Shaping a minibinder for a Muribaculaceae aspartyl protease

This site on a Muribaculaceae aspartyl protease mixes oily side chains with charged groups and exposed backbone. A binder has to cover the oily parts while compensating the polar ones for the water they lose. The candidate here is a helical minibinder of 93 residues.

Target sequence: MSISIANSIQCVGLPIIVTSTKPHLNFLVDTGASHNVIFSFVYEGLLDFFTKLGTEGTTFGIEGNMIKTQEVKAVITFGEKPSETVFSVIEADEAVNHLEESNGFQLHGILGVDFLTKNKWIIDFDKLKITLPSE

Starting binder: MEKSLRRRFKRIASIIEKSKNFEGYRKLKDKKLREDFLEFAEELEKAEKKGKLTEEERKFYKIFNKLKPKANSPQSLFRAVTFAFIIFIDENQ

In silico complex, binder last:
Amino acid sequence: MSISIANSIQCVGLPIIVTSTKPHLNFLVDTGASHNVIFSFVYEGLLDFFTKLGTEGTTFGIEGNMIKTQEVKAVITFGEKPSETVFSVIEADEAVNHLEESNGFQLHGILGVDFLTKNKWIIDFDKLKITLPSE
Amino acid sequence: MEKSLRRRFKRIASIIEKSKNFEGYRKLKDKKLREDFLEFAEELEKAEKKGKLTEEERKFYKIFNKLKPKANSPQSLFRAVTFAFIIFIDENQ
């Protein structure tokens, strides 16, 4: 199975995908991020969708400084495969604000290398698609 | 006021629904449209204060109210309105 990223690259310049089931959330696929992020406005708006984890996570901000974060989990689905996924809750910053203003698009989170490797995603920049393993 | 609010509510919901999966995102780049969203937020607050929200608008307001504490700028308020509509539309489909 595959998910096209052609439209997101054309419109936003980045590989962005949307969850296949409700809630419909826009995720940046980011090979430069180790861990997954959900923005605080998303977590606060969907408290019942997420489960708080008992310990704080640590992640790096855009400028490389350490940020203490609440860790949460949710089941997100791409294609037909649900995946229980851990996210660090962080606040959207000015770079995210600029992305939203420039493109009319709202980003909800980031999928990092942990997610990509666990789920064995193949990012094909030639055919502009993400290939998921057979369910 | 209630008429204006109800029309704005339905119009914005339609725009957000058409923006799913990058379809229609270009409309959300429009500065006047963004201003309309901010005006909607003001009218929503006024109507809530007067107890004049419809049931549908009250459901939306509950979602929006969760996002308000961090909506301290025009951009973060626009984000809150937009995301509240995304949630509202998902819950009513």

Every verdict on binding rests on a computed assessment of a predicted structure, with nothing measured. Each step makes swaps in the parent, meaning the best design so far. Residues belong to the binder unless marked as the target's.

Q: Lys62, in helix 4, has no lasting contact with the target. What consequence does Lys62Glu have for binding?

A: Predicted binding is essentially unchanged, and the parent stays. The glutamate finds no partner either, which probably explains why reversing the charge matters so little.

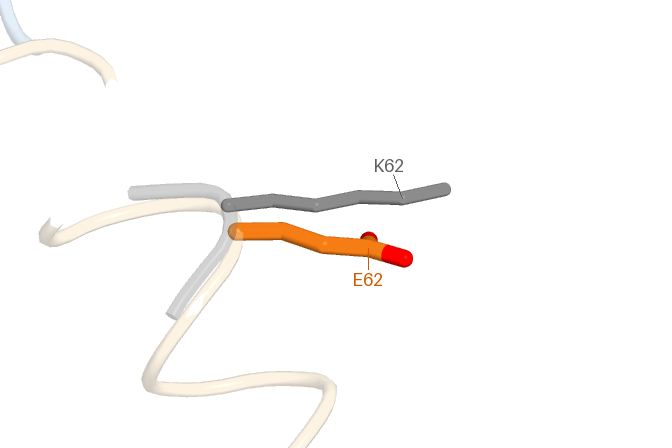
Lys62Glu, with the old side chain gray and the new one orange; target residues, otherwise blue, are too distant to appear. In every panel, a dashed line is a polar contact in that particular model; the text counts only contacts that most of the models share.

Q: Arg34, in helix 3, hydrogen-bonds to the backbone of target Glu100 and rests against target Glu101. Thr82, in helix 5, grazes target Gln106. Do Arg34Lys and Thr82Val reduce the binder's hold?

A: No, the modelled hold is about the same, and neither swap is kept. Lys34 loses the hydrogen bond, while Val82 settles against target Gln106. Small losses and gains may cancel.

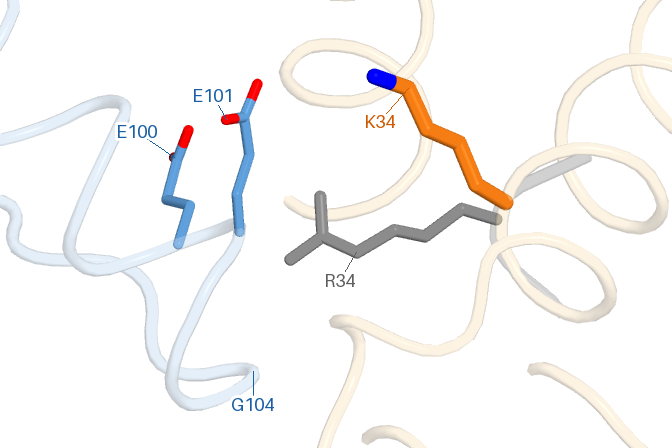
Arg34Lys beside target Glu100, Glu101 and Gly104.

Q: In helix 5, Arg79 touches target Phe41, hydrogen-bonds to target Asn97 and Gln106, and forms a salt bridge with target Glu100. Phe83 sits among target Leu25, Phe41, Val42, Leu46, Gln106 and His108. What are Arg79Val and Phe83Trp likely to do to binding?

A: They are predicted to diminish it greatly, and are dropped. The binder can no longer be placed reliably, so its new contacts are unknown. Valine cannot replace arginine's polar bonds, and tryptophan may be too bulky, but either swap could be responsible.

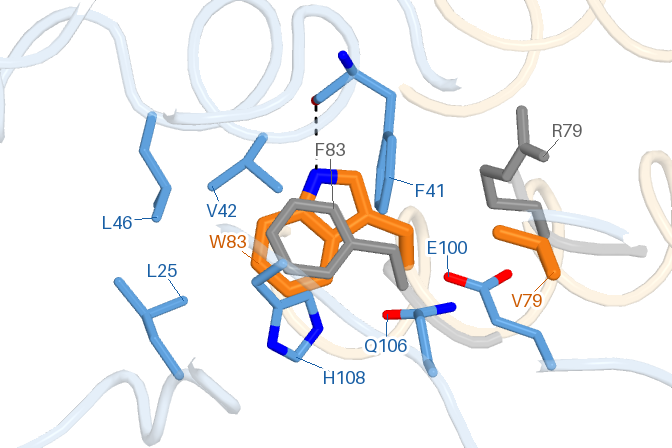
Phe83Trp and Arg79Val among target Leu25, Phe41, Val42, Leu46, Glu100, Gln106 and His108.

Q: Lys29, in helix 2, lies against target Ser102 and Asn103. Arg26, Glu43 and Glu91, in helices 2, 3 and 5, have no regular target partners. How would you characterise the impact of Arg26Gln, Lys29Arg, Glu43Gln and Glu91Tyr on the bound state?

A: The bound state is predicted to be stabilised, and all four swaps enter the parent. Arg29 adds a hydrogen bond to the backbone of target Ser102, and Tyr91 leans on target Lys22 and Pro23. Neither glutamine engages the target, so the arginine and the ring are plausible contributors, though neither is tested alone.

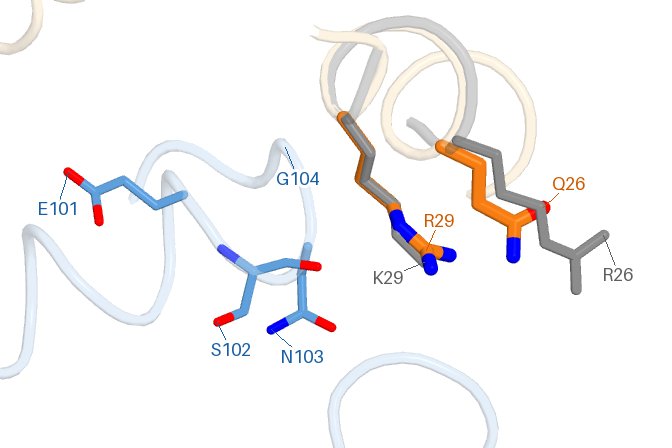
Lys29Arg and Arg26Gln with target Glu101, Ser102, Asn103 and Gly104.

Q: Ile63, in helix 4, makes no consistent target contact. Can you tell me if Ile63Val compromises binding?

A: It doesn't; it strengthens predicted binding and is carried forward. Val63 meets target Gly45, Leu67 gains contact with target Phe41 and Glu44, and Lys70 regains a salt bridge with target Glu91. The smaller side chain may let helix 4 sit closer.

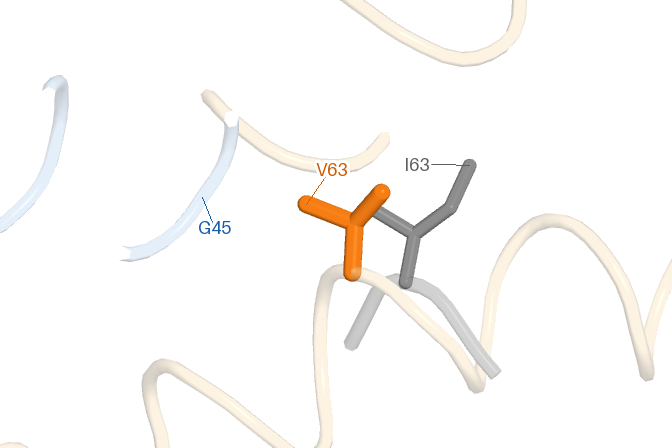
Ile63Val next to target Gly45.

Q: Phe22, in helix 2, covers target Asn7, Ser8, Cys11, Ile16, Val18 and Phe105, while Tyr91 touches target Lys22 and Pro23. What consequence do Phe22Trp and Tyr91Met have for binding?

A: Hardly any is predicted, so the parent stands. Trp22 trades target Val18 for Val12, and Met91 keeps only target Pro23. The patch facing position 22 seems to have room for a larger ring.

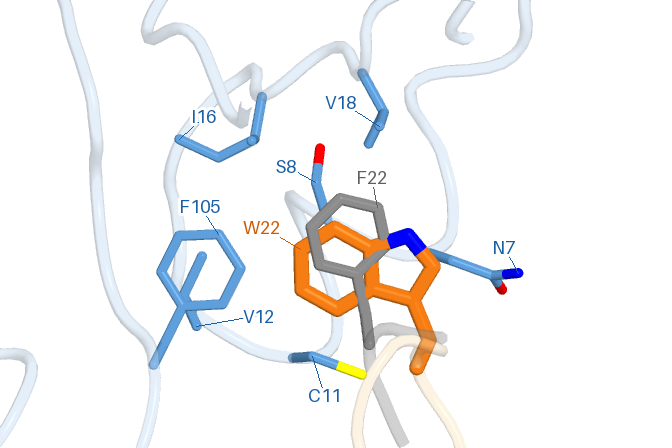
Phe22Trp with target Asn7, Ser8, Cys11, Val12, Ile16, Val18 and Phe105.

Q: In helix 5, Phe78 has no stable target contact and Thr82 only brushes target Gln106. May I ask whether Phe78Ile and Thr82Val loosen the hold?

A: No, the computed hold is much the same, and the parent remains. Ile78 stays out of the interface, and Val82 rests on target Gln106. Arg34 loses its bond to the target backbone, perhaps offsetting that packing.

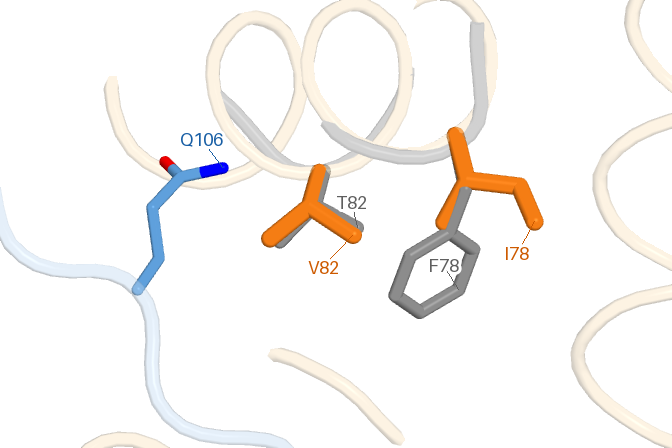
Thr82Val and Phe78Ile with target Gln106.

Q: In helix 4, Leu67 lies against target Phe41 and Glu44, and Lys70 forms salt bridges with target Glu44 and Glu91. What are Leu67Phe and Lys70Glu likely to do to binding?

A: They are expected to diminish it sharply, and are discarded. Phe67 shifts to target Gly45, while Glu70 loses both bridges and puts negative charge beside target Glu44. Repulsion is a likely cause, although the displaced packing may contribute.

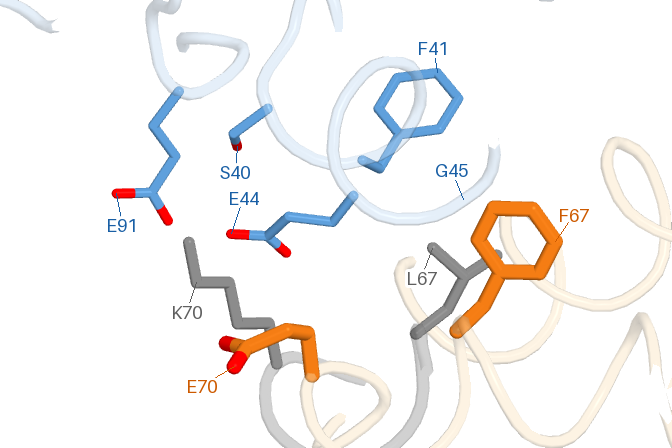
Leu67Phe and Lys70Glu with target Ser40, Phe41, Glu44, Gly45 and Glu91.

Q: Lys66, in helix 4, skims target Glu44. Phe83 fills the hydrophobic patch around target Phe41, Ile87 touches target Leu46, and Tyr91 meets target Lys22 and Pro23. How do Lys66Arg, Phe83Val, Ile87Met and Tyr91Trp affect the bound state?

A: The modelled bound state is strongly destabilised, and nothing is kept. Arg66 bonds to the backbone of target Glu44, but Val83 reaches only target Phe41, Met87 scarcely meets target Gly45, and Trp91 has no regular partner. Lost packing along helix 5 probably outweighs the new bond.

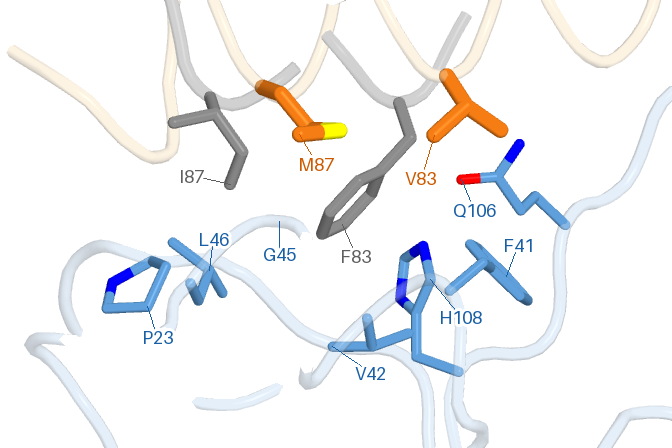
Phe83Val and Ile87Met with target Pro23, Phe41, Val42, Gly45, Leu46, Gln106 and His108.

Q: Tyr25, in helix 2, hydrogen-bonds to target Asn26 and covers target Gly104 and Phe105. Ile87 rests on target Leu46. Do Tyr25Phe and Ile87His compromise binding?

A: Yes, predicted binding is compromised, so the parent stays. Phe25 keeps its packing and adds target Cys11 and Asn103, but lacks the hydroxyl for the hydrogen bond. His87 still touches target Leu46. The cost may come from the missing bond or from setting a more polar ring against leucine.

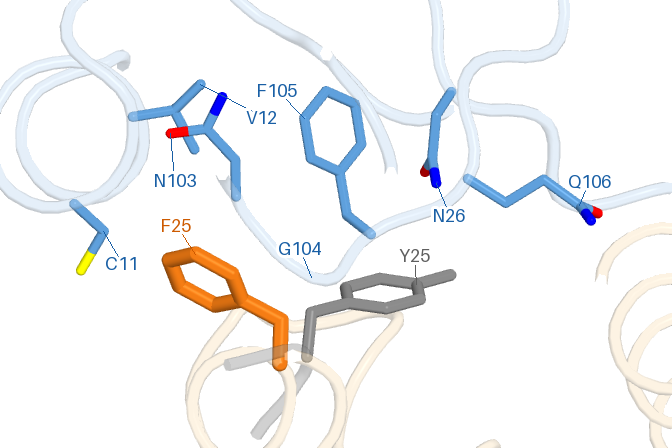
Tyr25Phe with target residues including Cys11, Asn26, Asn103, Gly104 and Phe105.

Q: The parent's Tyr25 bonds to target Asn26, and its Phe83 contacts target Leu25, Phe41, Val42, Leu46 and His108. What consequence do Tyr25Phe and Phe83Met have for binding?

A: Predicted binding becomes much weaker, and both are dropped. Phe25 touches target Asn26 without bonding, Met83 loses target Leu25 and His108, and Leu28, Arg29 and Arg34 also lose contacts. The fall is steeper than in the previous step, which shares Tyr25Phe, suggesting that flexible methionine substitutes poorly for the ring at 83.

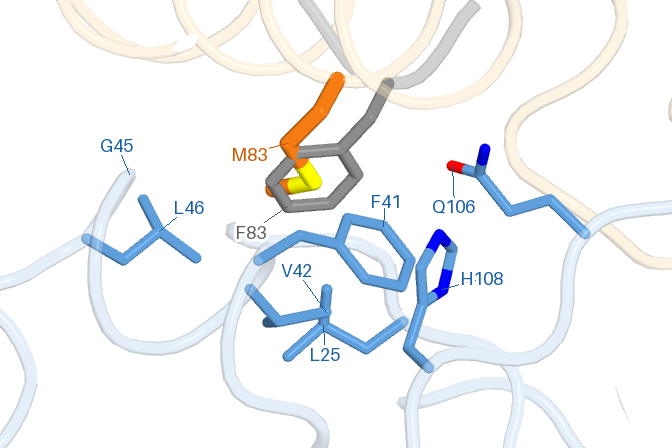
Phe83Met among target Leu25, Phe41, Val42, Gly45, Leu46, Gln106 and His108.

Q: Arg29 and Arg34 bond to the target backbone at Ser102 and Glu100 respectively. Lys66 grazes target Glu44, and Tyr91 lies on target Lys22 and Pro23. Do Arg29Lys, Arg34Lys, Lys66Arg and Tyr91Arg reduce the hold?

A: Yes, the computed hold is greatly reduced, and the set is rejected. Arg66 bonds to the backbone of target Glu44 and Arg91 pairs with target Asp48, but neither lysine keeps its predecessor's backbone bond. Asp90 also loses a hydrogen bond and packing with target His24. Since Arg34Lys is tolerated in an earlier step, accumulated losses seem likelier than that swap alone.

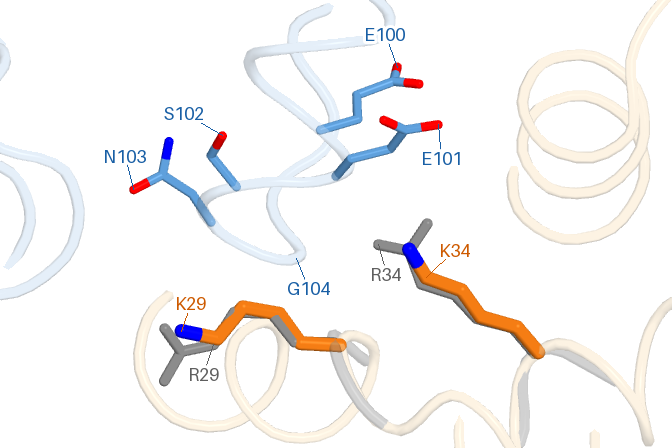
Arg29Lys and Arg34Lys along target Glu100 to Gly104.

Q: Leu44, in helix 3, has no lasting target contact, and Ile86, in helix 5, only brushes target His24, Gln106 and His108. What are Leu44Ile and Ile86Lys likely to do to binding?

A: They are predicted to enhance it, and both join the parent. Lys86 lies along target His108 and hydrogen-bonds to the backbone of target His24, while Thr82 gains a bond to target Gln106. Lysine's reach and polar tip plausibly suit this spot, though Ile44, still outside the interface, could help indirectly.

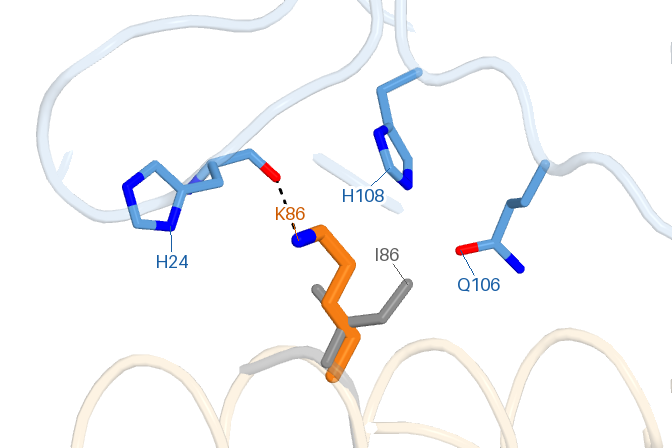
Ile86Lys with target His24, Gln106 and His108.

Q: Leu67 touches target Phe41 and Glu44, and Ile87 touches target Leu46. How would you characterise the impact of Leu67Ile and Ile87Val on the bound state?

A: Its predicted stability is about unaltered, and neither is kept. Ile67 meets target Phe41 and Gly45, and Val87 still reaches target Leu46. These conservative swaps apparently preserve enough hydrophobic contact.

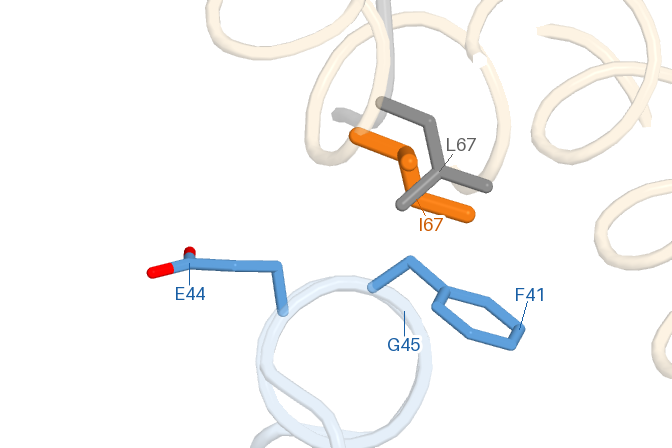
Leu67Ile beside target Phe41, Glu44 and Gly45.

Q: Lys66 lightly touches target Glu44 and Gly45. Can you tell me if Lys66Gly compromises binding?

A: No, modelled binding is intact, and the parent stays. Gly66 just grazes target Glu44, Lys62 gains a salt bridge with target Asp48, and Leu28 and Leu67 lose some packing. The lysine at 66 seems to contribute little.

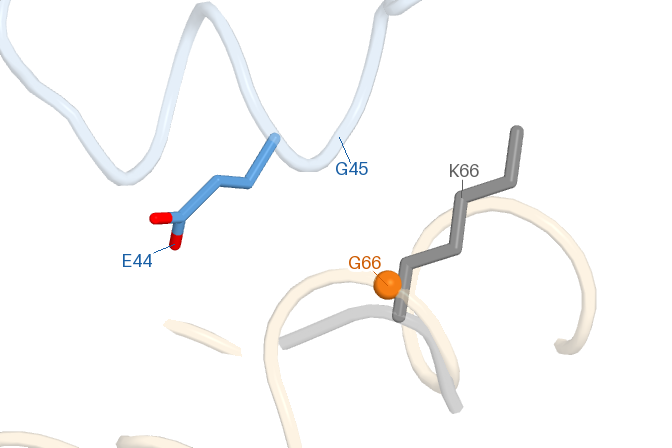
Lys66Gly near target Glu44 and Gly45.

Q: Thr82 now hydrogen-bonds to target Gln106. What consequence does Thr82Val have on its own?

A: Predicted binding is practically unchanged, and threonine stays. Val82 hardly reaches target Gln106, but the backbone of Arg79 regains its bond to that residue, perhaps compensating.

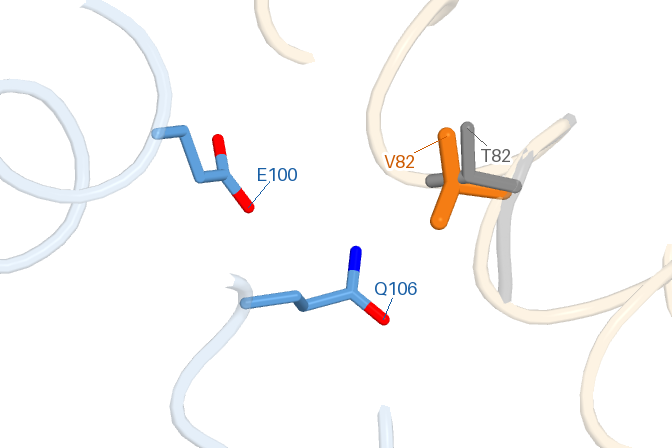
Thr82Val with target Glu100 and Gln106.

Q: Leu67 sits against target Phe41 and Glu44. Does Leu67Ile alone reduce the hold?

A: No, the expected hold is largely unaffected, and leucine stays. Ile67 keeps target Phe41 and exchanges target Glu44 for Gly45, suggesting that either isomer covers the target's ring adequately.

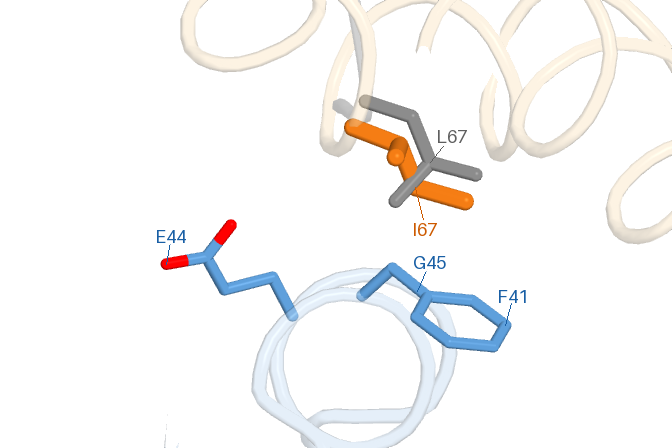
Leu67Ile with target Phe41, Glu44 and Gly45.

Q: Lys46, in helix 3, has no regular target partner, while Leu67 contacts target Phe41 and Glu44. What are Lys46Glu and Leu67Ile likely to do to binding?

A: Next to nothing, by prediction, and neither is adopted. Ile67 again meets target Phe41 and Gly45. Glu46 stays out of the interface, where its charge probably matters little.

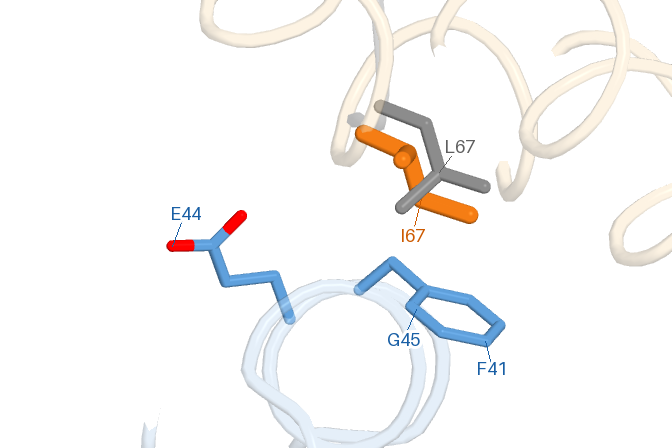
Leu67Ile facing target Phe41, Glu44 and Gly45.

The best design overall is the parent formed by Leu44Ile and Ile86Lys, which also carries Arg26Gln, Lys29Arg, Glu43Gln, Ile63Val and Glu91Tyr. It is predicted to bind far better than the start, with a confidently modelled interface.

Final binder: MEKSLRRRFKRIASIIEKSKNFEGYQKLRDKKLREDFLEFAEQIEKAEKKGKLTEEERKFYKVFNKLKPKANSPQSLFRAVTFAFKIFIDYNQ

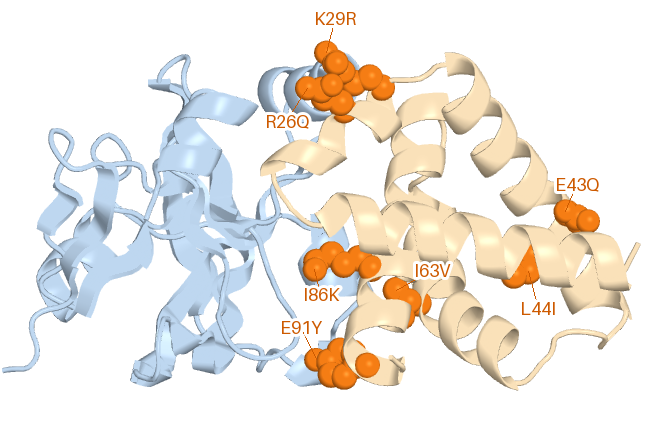
The final complex, with the target pale blue, the binder pale orange and side chains that differ from the start as orange spheres.

The predictions favor a helix 5 with a hydrophobic centre and polar flanks. Phe83 covers target Phe41, Val42 and Leu46, supported by isoleucine or valine at 87. Around them, Arg79 pairs with target Glu100, Lys86 and Asp90 bond to the backbone of target His24, and Tyr91 rests on target Lys22 and Pro23.

On helix 4, they favor a small valine at 63, leucine or isoleucine at 67, and a positive Lys70 facing target Glu44 and Glu91. On helices 2 and 3, they favor an aromatic ring at 22 and tyrosine at 25 against target Phe105, with arginines at 29 and 34 along target Glu100 to Asn103. Positions 46, 62, 66, 78 and 82 each tolerate a swap with little predicted effect.

The predictions argue against replacing Phe83, shortening Arg79, placing an acid at 70 or a bulky ring at 67, removing the hydroxyl of Tyr25, and turning both Arg29 and Arg34 into lysine. Each of these warnings comes from combined swaps, so the share of any single swap remains an inference.